# A nanobody interface with Mediator subunit 31

The target was Mediator of RNA polymerase II transcription subunit 31, from leotiomyceta.

Target sequence: MATEAADVKMDSPPAIPDDEPKYGGYSRFEIELEFVQSLANPFYLNHLASQKLLSQPAFIAYLAYLQYWSTPPYLKYLTYPGPTLKHLELLQTERFRTEIMSPDLVQALVEGGMKAAVDWHRE

Starting nanobody, numbered sequentially along the chain: QVQLAESGGGLVQPGGSLRLSCSASGGKSVRADMGWYRQAPGKQRELVASILIIPFGITNYADSVKGRFTISRDNVEKRVYLEMNNLKPEDTAVYYCNAFVAMDEYWGQGTQVTVSS

The predicted pose of the binder on its target:
Amino acid sequence: MATEAADVKMDSPPAIPDDEPKYGGYSRFEIELEFVQSLANPFYLNHLASQKLLSQPAFIAYLAYLQYWSTPPYLKYLTYPGPTLKHLELLQTERFRTEIMSPDLVQALVEGGMKAAVDWHRE
Amino acid sequence: QVQLAESGGGLVQPGGSLRLSCSASGGKSVRADMGWYRQAPGKQRELVASILIIPFGITNYADSVKGRFTISRDNVEKRVYLEMNNLKPEDTAVYYCNAFVAMDEYWGQGTQVTVSS
């Protein structure tokens, strides 16, 4: 495979909204910003798992693509970069994608925040 | 605050078709994940179909409805449709619209679908 992600077509990151006019809709930048930030919420991660989305190759490749939010200039737009980016990183592992179905893991992430997310794989 | 409005349920003969509609109104979010769940008497609520609103869109279906049901969306109005074809008595249930909007989950009141000869 040409990339470390699943065999999905990689797109360029979207244009920054300051450079893109809006005409009756939302830009790709706005949609992806709102989506990636929703990953900070452990309940939303559980929801994605319950929809069987975290086992779909196209969605897994999309999660890998979203890692562009970890780099400038995109990084500065995240309201909660710590939890957002850490959860995105964990979602790159099959074990985390499987285990986020567990209410115990969801609870741990809600109560422990970044510390719980950093410590998860060491167990 | 988001409100979900469902329509389209009813009574239909086996082999028949129905189209459910759900719209989300209110809130400031630029996107919503929407879907349909159903609950038959004495059973747990189960996913029927969902659509994730991202640039390329992803749909998901329960195995029991694949090939018979189709979910589609109208992004401008945050509206989702469930086209139900070749309905069977086991499809009888209350169908609920579900949405995740701005990190919150919302549910509709439900619409009854009854498939009976």
């Amino acid at each position: 495979m040409a990339t470390e992600a699943a065999d999905v077509k990689m797109d360029s990151p979207p244009a920054i909204p300051d450079d893109e006019p809006k005409y009756g809709g939302y830009s790709r930048f706005e949609i992806e910003l709102e989506f990636v930030q929703s990953l900070a919420n452990p309940f939303y991660l559980n929801h994605l798992a319950s929809q069987k989305l975290l086992s779909q190759p196209a969605f897994i490749a999309y999660l890998a693509y979203l890692q562009y939010w970890s780099t400038p200039p995109y990084l500065k737009y995240l309201t909660y970069p710590g939890p957002t980016l850490k959860h995105l990183e964990l979602l790159q592992t099959e074990r985390f994608r499987t285990e986020i179905m567990s209410p115990d893991l969801v609870q741990a992430l809600v109560e422990g925040g970044m510390k719980a997310a950093v410590d998860w794989h060491r167990e | 605050q988001v409100q979900l409005a469902e329509s389209g349920g009813g009574l239909v003969q086996p082999g028949g078709s129905l189209r459910l509609s759900c719209s989300a109104s209110g809130g400031k979010s630029v996107r919503a994940d929407m879907g349909w769940y159903r609950q038959a008497p004495g059973k747990q609520r189960e996913l029927v179909a969902s659509i994730l609103i991202i640039p390329f869109g992803i749909t998901n279906y329960a195995d029991s409805v694949k090939g018979r049901f189709t979910i589609s969306r109208d992004n401008v109005e945050k509206r989702v449709y469930l086209e139900m074809n070749n309905l069977k008595p086991e499809d009888t249930a209350v169908y609920y619209c579900n949405a995740f909007v701005a990190m919150d989950e919302y549910w509709g009141q439900g619409t009854q679908v009854t498939v009976s000869s």

All structures and binding outcomes described here came from computation, and none was measured.

## CDR2 and the polar residues of CDR1

The first trial replaced the binder's Leu52 with Ser and Phe56 with Ile, both in CDR2. Leu52 had rested against target Phe35 and Phe59, and Phe56 against target Tyr62. Predicted affinity went down. Ile56 still reached the target's aromatic rings, but Ser52 made no lasting contact, probably being too small and polar for this surface.

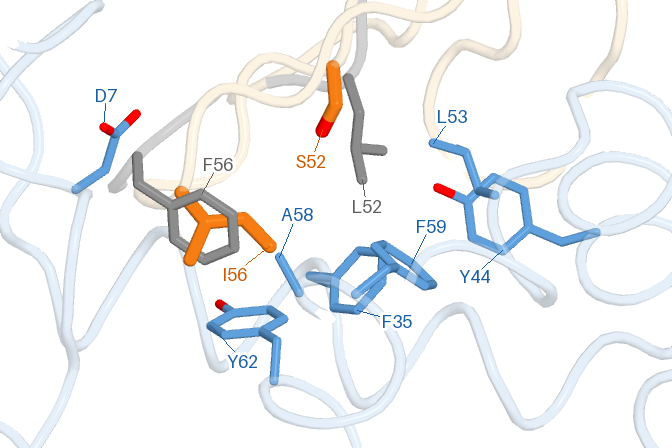
Phe56 to Ile and Leu52 to Ser near target Phe35, Phe59 and Tyr62, with old side chains gray, new ones orange and target residues blue. Only one of the repeated predictions is pictured each time, with dashes for its possible hydrogen bonds; the description keeps to bonds found in a majority of the models.

In CDR1, Ser29 to Thr and Asp33 to Arg altered the hydrogen-bond partners of target Glu34 and Tyr44, respectively. Modelled affinity declined steeply from the starting design. The variant could not be placed reliably, although a long cation seems a poor substitute for a short hydrogen-bond acceptor.

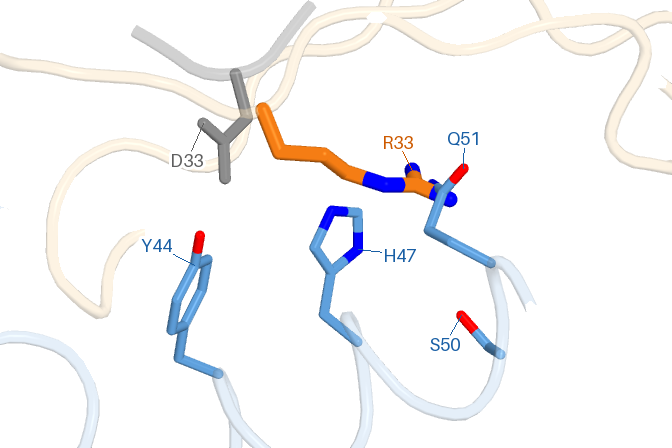
Asp33 to Arg, laid onto the earlier pose, beside target Tyr44, His47 and Gln51.

## CDR1 and CDR3 around target Glu34

Arg31 to Leu was paired with Phe100 to Leu in CDR3. Arg31 had lain against target Glu34 and Phe35, and Phe100 against target Tyr44 and His47. Association was predicted to be favored over the starting design, and this variant became the current lead. Leu31 kept a backbone hydrogen bond to Glu34, and Leu100 kept its predecessor's partners. The pose shifted, bringing binder Val30, Ile53 and Ile54 against target Ile31, and this hydrophobic contact may explain the gain.

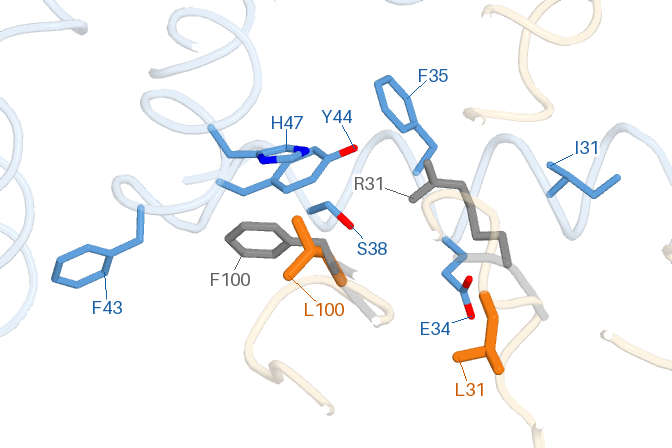
Arg31 to Leu and Phe100 to Leu with target Ile31, Glu34, Tyr44 and His47.

The next trial combined Ser29 to His, Val30 to Ile and Ala102 to Gln. Ser29 now only grazed the target, Val30 touched target Tyr26, Ile31 and Glu34, and the Ala102 backbone bonded to target Ser38 and Asn41. The model indicated a probably better binder, and all three replacements were carried forward. His29 remained peripheral, while Ile30 added target Glu30 and Gln102 added target Gln37. The longer side chains plausibly extended the interface.

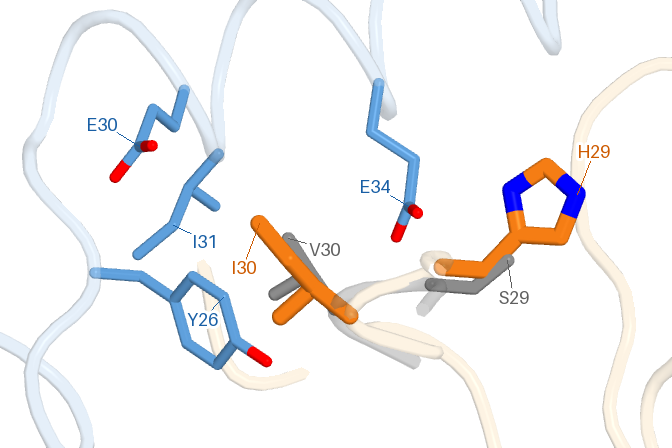
Val30 to Ile and Ser29 to His beside target Tyr26, Glu30, Ile31 and Glu34.

Ala32 to Trp, Pro55 to Val and Val101 to Asn followed. Ala32 had brushed target Glu34, Val101 had leaned on it, and Pro55 had met target Phe59 and Tyr62. Given these replacements, the binder was expected to bind far worse. No dependable pose emerged, so crowding by tryptophan is only a conjecture.

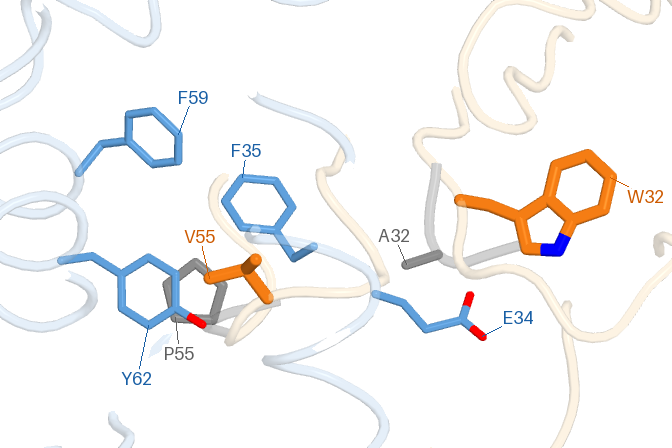
Pro55 to Val and Ala32 to Trp with target Glu34, Phe35, Phe59 and Tyr62.

## Target Gln51 and the neighboring loops

Ser50 to Val and Leu52 to Met changed the CDR2 residues that bonded to target Gln51 and touched target Phe35 and Phe59. Predicted affinity fell sharply. Val50 touched Gln51 without a hydroxyl to bond with, and Met52 exchanged target Phe59 for Leu53. Either loss could have contributed.

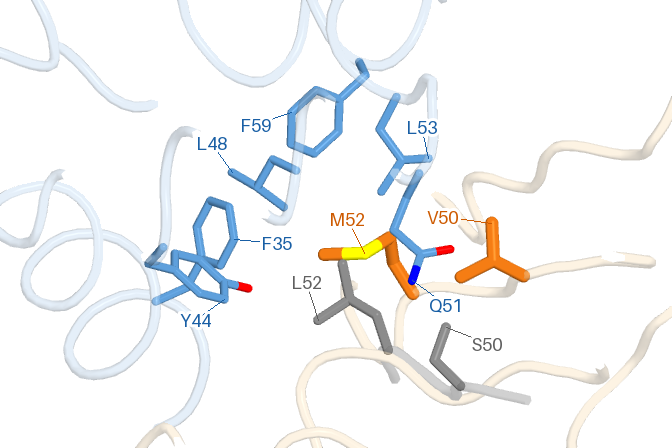
Leu52 to Met and Ser50 to Val near target Phe35, Gln51, Leu53 and Phe59.

CDR3 then received Gln102 to Arg, Met103 to Gly and Glu105 to His. Gln102 had contacted target Gln37, Ser38 and Asn41, Met103 target Ala40 and Asn41, and Glu105 nothing consistently. Computed affinity showed no real departure from the current lead, which was retained. Arg102 formed a salt bridge with target Glu34, but Gly103 and His105 only skimmed the surface, and CDR1 lost its backbone bonds to Glu34 as the pose moved. Gains and losses may have cancelled.

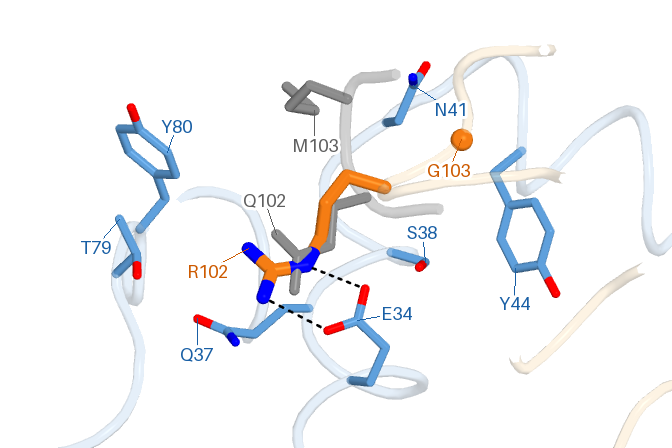
Gln102 to Arg and Met103 to Gly with target Glu34, Gln37, Ser38 and Asn41.

His29 to Phe, at a position scarcely touching target Glu34, accompanied Gln102 to Asn, beside target Gln37, Ser38 and Asn41. Modelled association was strongly disfavored relative to the current lead. Phe29 found no steady partner, Asn102 lost those CDR3 contacts, and binder Ile30 left Glu34 in a shifted pose. Both loops apparently loosened their hold.

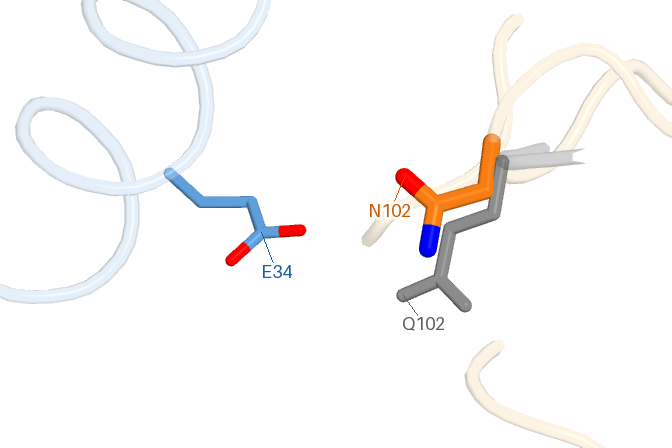
Gln102 to Asn near target Glu34, with the old binder laid onto the new pose.

## Target Tyr44 and the patch around target Ile31

Asp33 to Leu and Ile53 to Met were tried together. Asp33 had hydrogen-bonded to target Tyr44 and His47, and Ile53 had touched target Tyr23. The prediction was of a much worse binder. In an altered pose, Met53 moved to target Ile31, while Leu33 lay against Tyr44, His47 and Gln51. Leucine cannot hydrogen-bond through its side chain, which probably left these polar groups less well satisfied.

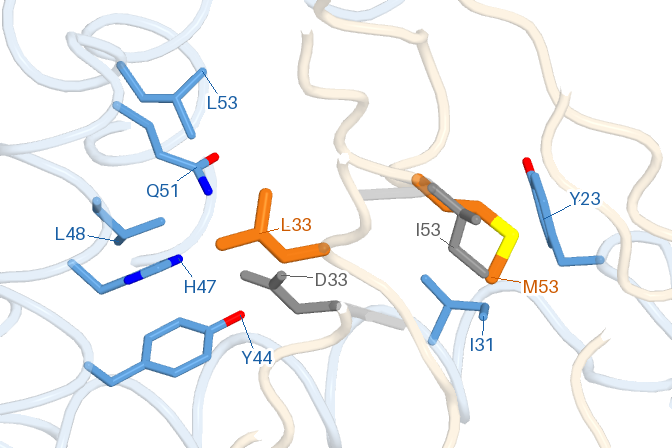
Asp33 to Leu and Ile53 to Met among target Tyr23, Ile31, Tyr44 and His47.

The next replacements were Leu31 to Phe and Ile53 to Pro. Leu31 had offered a backbone bond to target Glu34, and Ile53 a contact with target Tyr23. With these, the binder was expected to bind better, and it became the current lead. The pose shifted: Phe31 settled against target Tyr26, Ile31 and Glu34, Pro53 against target Phe35, and binder Pro55 against target Tyr23 and Ile31. Broader nonpolar contact apparently outweighed the contacts that binder Ile30 surrendered.

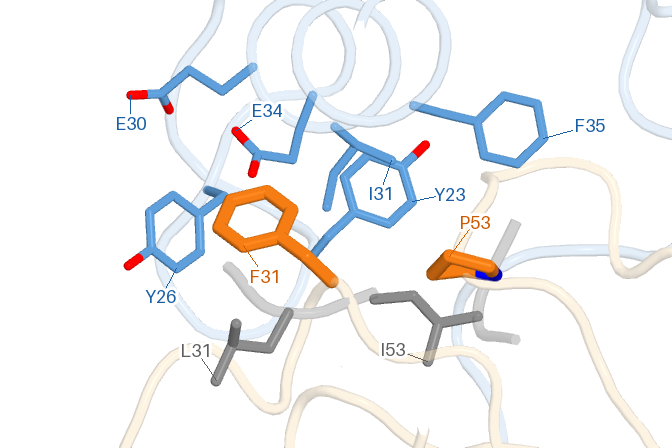
Leu31 to Phe and Ile53 to Pro with target Tyr26, Ile31, Glu34 and Phe35.

Ser50 to Gln and Leu100 to Phe altered the partners of target Gln51 and His47, respectively. Predicted affinity dropped a long way. Phe100 added target Tyr44, but Gln50 made no hydrogen bond and binder Met103 lost target His47. As with valine, losing serine's bond may have mattered.

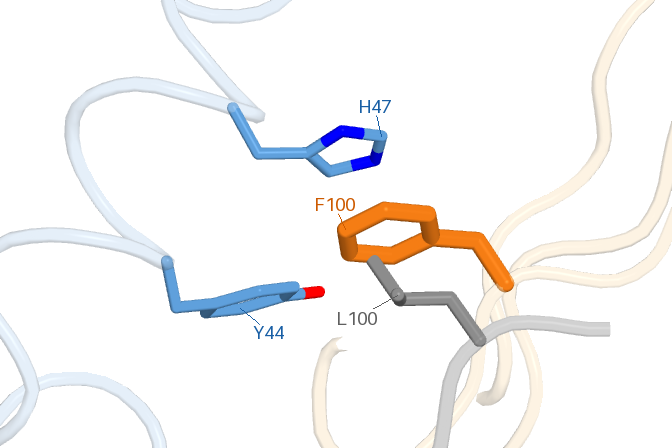
Leu100 to Phe beside target Tyr44 and His47.

Phe31 to Leu came with Ile54 to Leu. Phe31 had covered target Tyr26, Ile31 and Glu34, and Ile54 target Phe35 and Tyr62. Modelled affinity showed a large decline from the current lead. Both leucines kept the same partners, so their own contacts do not explain it. Binder Pro53 and Pro55 lost target Phe35 and Ile31, respectively, hinting that side-chain shape supported the neighboring fit.

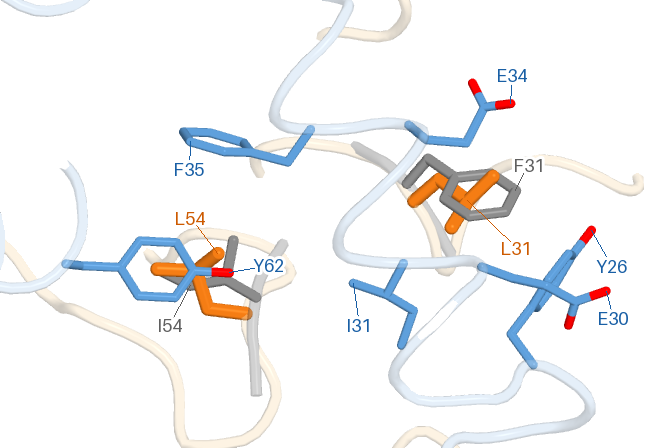
Phe31 to Leu and Ile54 to Leu with target Tyr26, Ile31, Phe35 and Tyr62.

## The tip of CDR2

Ser50 to Gly, Phe56 to Ser and Ile58 to Trp were combined. Ser50 had bonded to target Gln51, Phe56 had nestled among target Val8, Lys9, Met10, Tyr62 and Tyr65, and Ile58 had touched target Ala58 and Phe59. Computed association was disfavored relative to the current lead. Trp58 added Tyr62, which seemingly could not compensate for Gly50 and Ser56 losing steady contact.

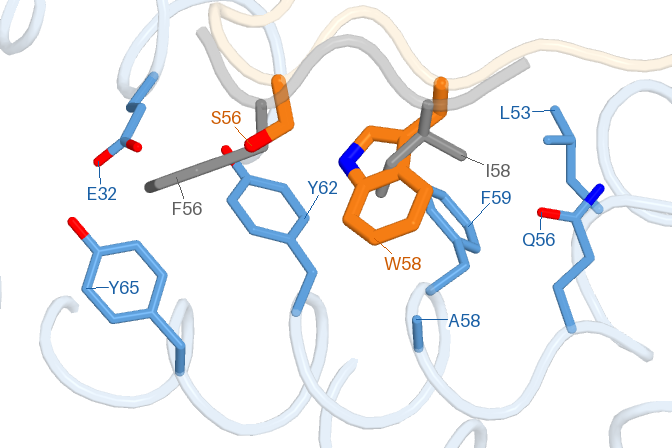
Ile58 to Trp and Phe56 to Ser near target Ala58, Phe59, Tyr62 and Tyr65.

Asp33 to Asn, Pro55 to Phe and Leu100 to Tyr followed. Asp33 had bonded to target Tyr44, Pro55 had met target Tyr23, Ile31 and Glu32, and Leu100 target His47. The model suggested a far weaker binder. Both aromatic rings found additional partners, but Asn33 bonded to target His47 and Gln51 instead of Tyr44, and binder Ser50 lost its bond. The disturbed polar network may have outweighed the added surface.

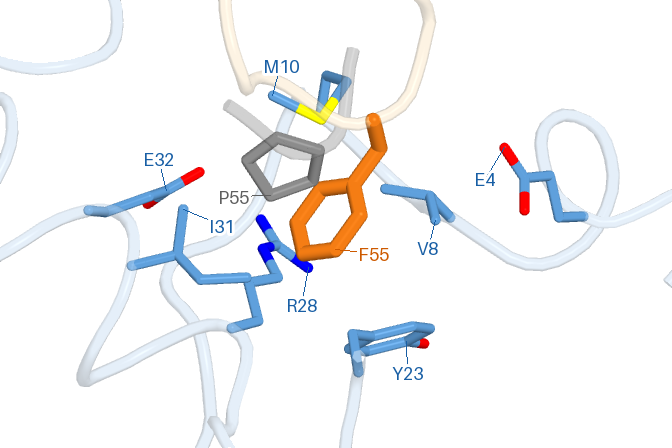
Pro55 to Phe among target Val8, Tyr23, Arg28 and Ile31.

Pro53 to Arg and Pro55 to Ser removed the rings lying against target Phe35 and against target Tyr23, Ile31 and Glu32. So changed, the binder was expected to bind much worse. Arg53 gained a salt bridge to target Glu34, but Ser55 made only glancing contacts and binder Ile54 left target Phe35 and Tyr62. The prolines may have held the loop in a fitting shape.

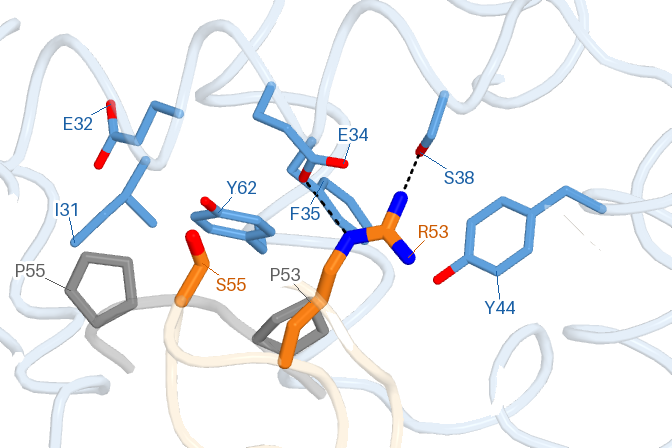
Pro55 to Ser and Pro53 to Arg with target Ile31, Glu32, Glu34 and Phe35.

## Position 31 and the surrounding contacts

Phe31 to Met was paired with Leu52 to Phe. Phe31 had contacted target Tyr26, Ile31 and Glu34, and Leu52 target Leu48, Leu53 and Phe59. Predicted affinity went down markedly. Met31 turned to target Glu34 and Phe35, while Phe52 retained only Leu53, suggesting a poorer fit at both hydrophobic sites.

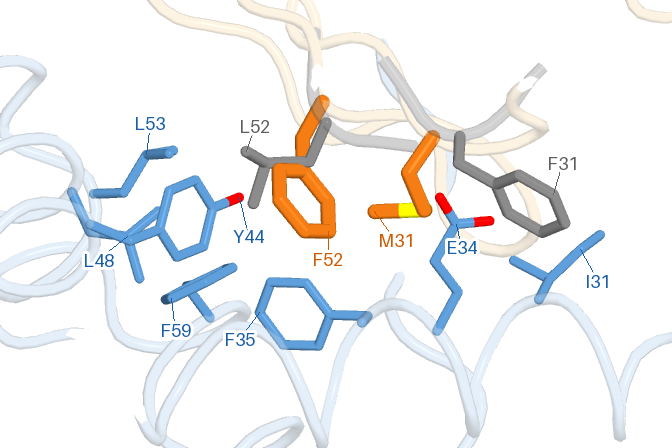
Leu52 to Phe and Phe31 to Met near target Glu34, Phe35, Leu53 and Phe59.

Phe31 to Tyr and Asp33 to Asn made small chemical changes at the contacts with target Tyr26, Ile31 and Glu34, and with target Tyr44. Computed affinity declined greatly from the current lead. Tyr31 merely brushed Glu34, and Asn33 bonded to target Gln51 rather than Tyr44. The added hydroxyl may have suited the nonpolar site poorly, though asparagine could equally be responsible.

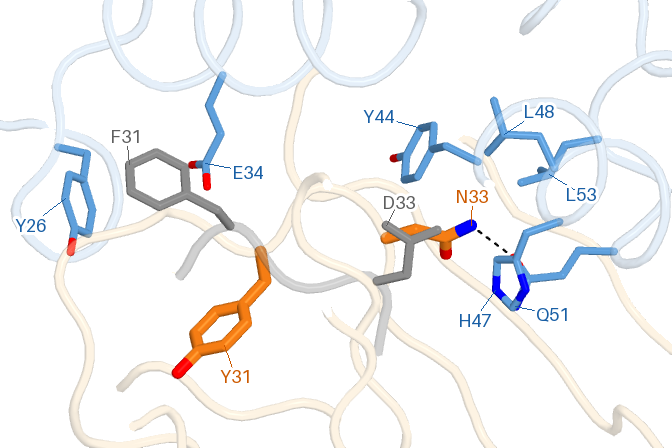
Asp33 to Asn and Phe31 to Tyr with target Tyr26, Glu34, Tyr44 and Gln51.

Pro55 to Tyr and Phe56 to Tyr changed the residues facing target Tyr23, Ile31 and Glu32, and target Val8, Lys9, Met10, Tyr62 and Tyr65. Association was strongly disfavored in the model. Both tyrosines hydrogen-bonded to target Asp11, but Tyr55 lost proline's partners and Tyr56 kept only Met10 and Tyr62. Exposed hydrogen bonds were probably poor compensation for that packing.

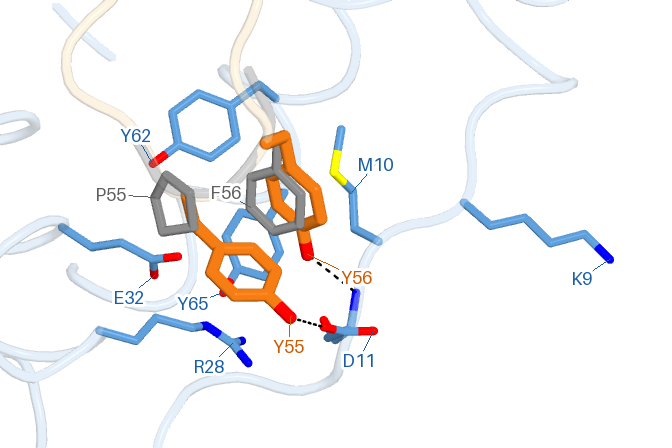
Phe56 to Tyr and Pro55 to Tyr near target Met10, Asp11, Arg28 and Tyr62.

Phe31 to Leu, facing target Tyr26, Ile31 and Glu34, was combined with Ile58 to Lys, facing target Ala58 and Phe59. This was predicted to be a far poorer binder. Its placement was too uncertain to assign contacts, but a charge against that nonpolar patch would plausibly be costly.

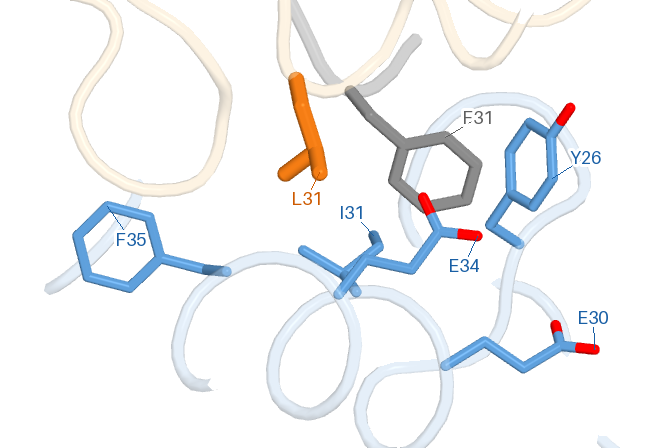
Phe31 to Leu beside target Tyr26, Ile31 and Glu34.

## What the target favors

The best design was the lead established by Leu31 to Phe and Ile53 to Pro. It carried His29, Ile30, Phe31, Pro53, Leu100 and Gln102, had a confidently modelled interface, and was predicted to bind far better than the starting design.

Final sequence: QVQLAESGGGLVQPGGSLRLSCSASGGKHIFADMGWYRQAPGKQRELVASILPIPFGITNYADSVKGRFTISRDNVEKRVYLEMNNLKPEDTAVYYCNALVQMDEYWGQGTQVTVSS

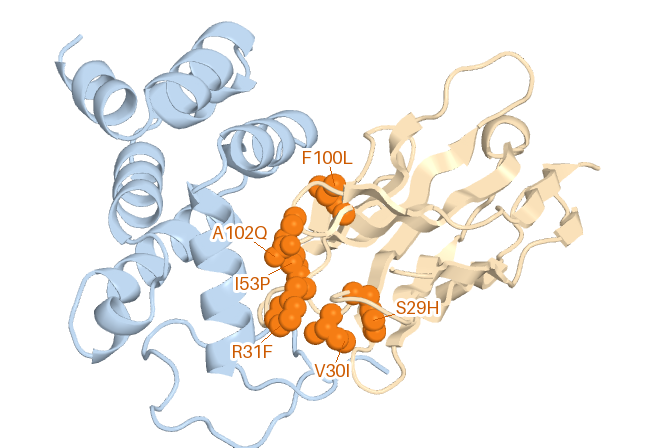
The final complex, with the target pale blue, the binder pale orange and side chains differing from the start as orange spheres.

Because replacements were always made in groups, individual preferences remain inferences. The predictions favored a broad, closely fitted hydrophobic face. In CDR1, this meant Phe31 against target Tyr26 and Ile31, with Ile30 alongside. In CDR2, it meant aliphatic residues at 52, 54 and 58 against target Phe35, Leu48, Leu53, Phe59 and Tyr62, prolines at 53 and 55, and Phe56 between the target's N-terminal segment and its Tyr62 and Tyr65.

They also favored short polar side chains at specific sites, with binder Asp33 bonding to target Tyr44 and binder Ser50 to target Gln51. In CDR3, Leu100 and Met103 covered target His47, while Gln102 bonded to target Glu34.

The predictions argued against disturbing Asp33 or Ser50, replacing the prolines, or putting polar groups on the hydrophobic face. Variants with new salt bridges to target Glu34 brought no predicted gain, and larger rings were no dependable substitute for a close fit.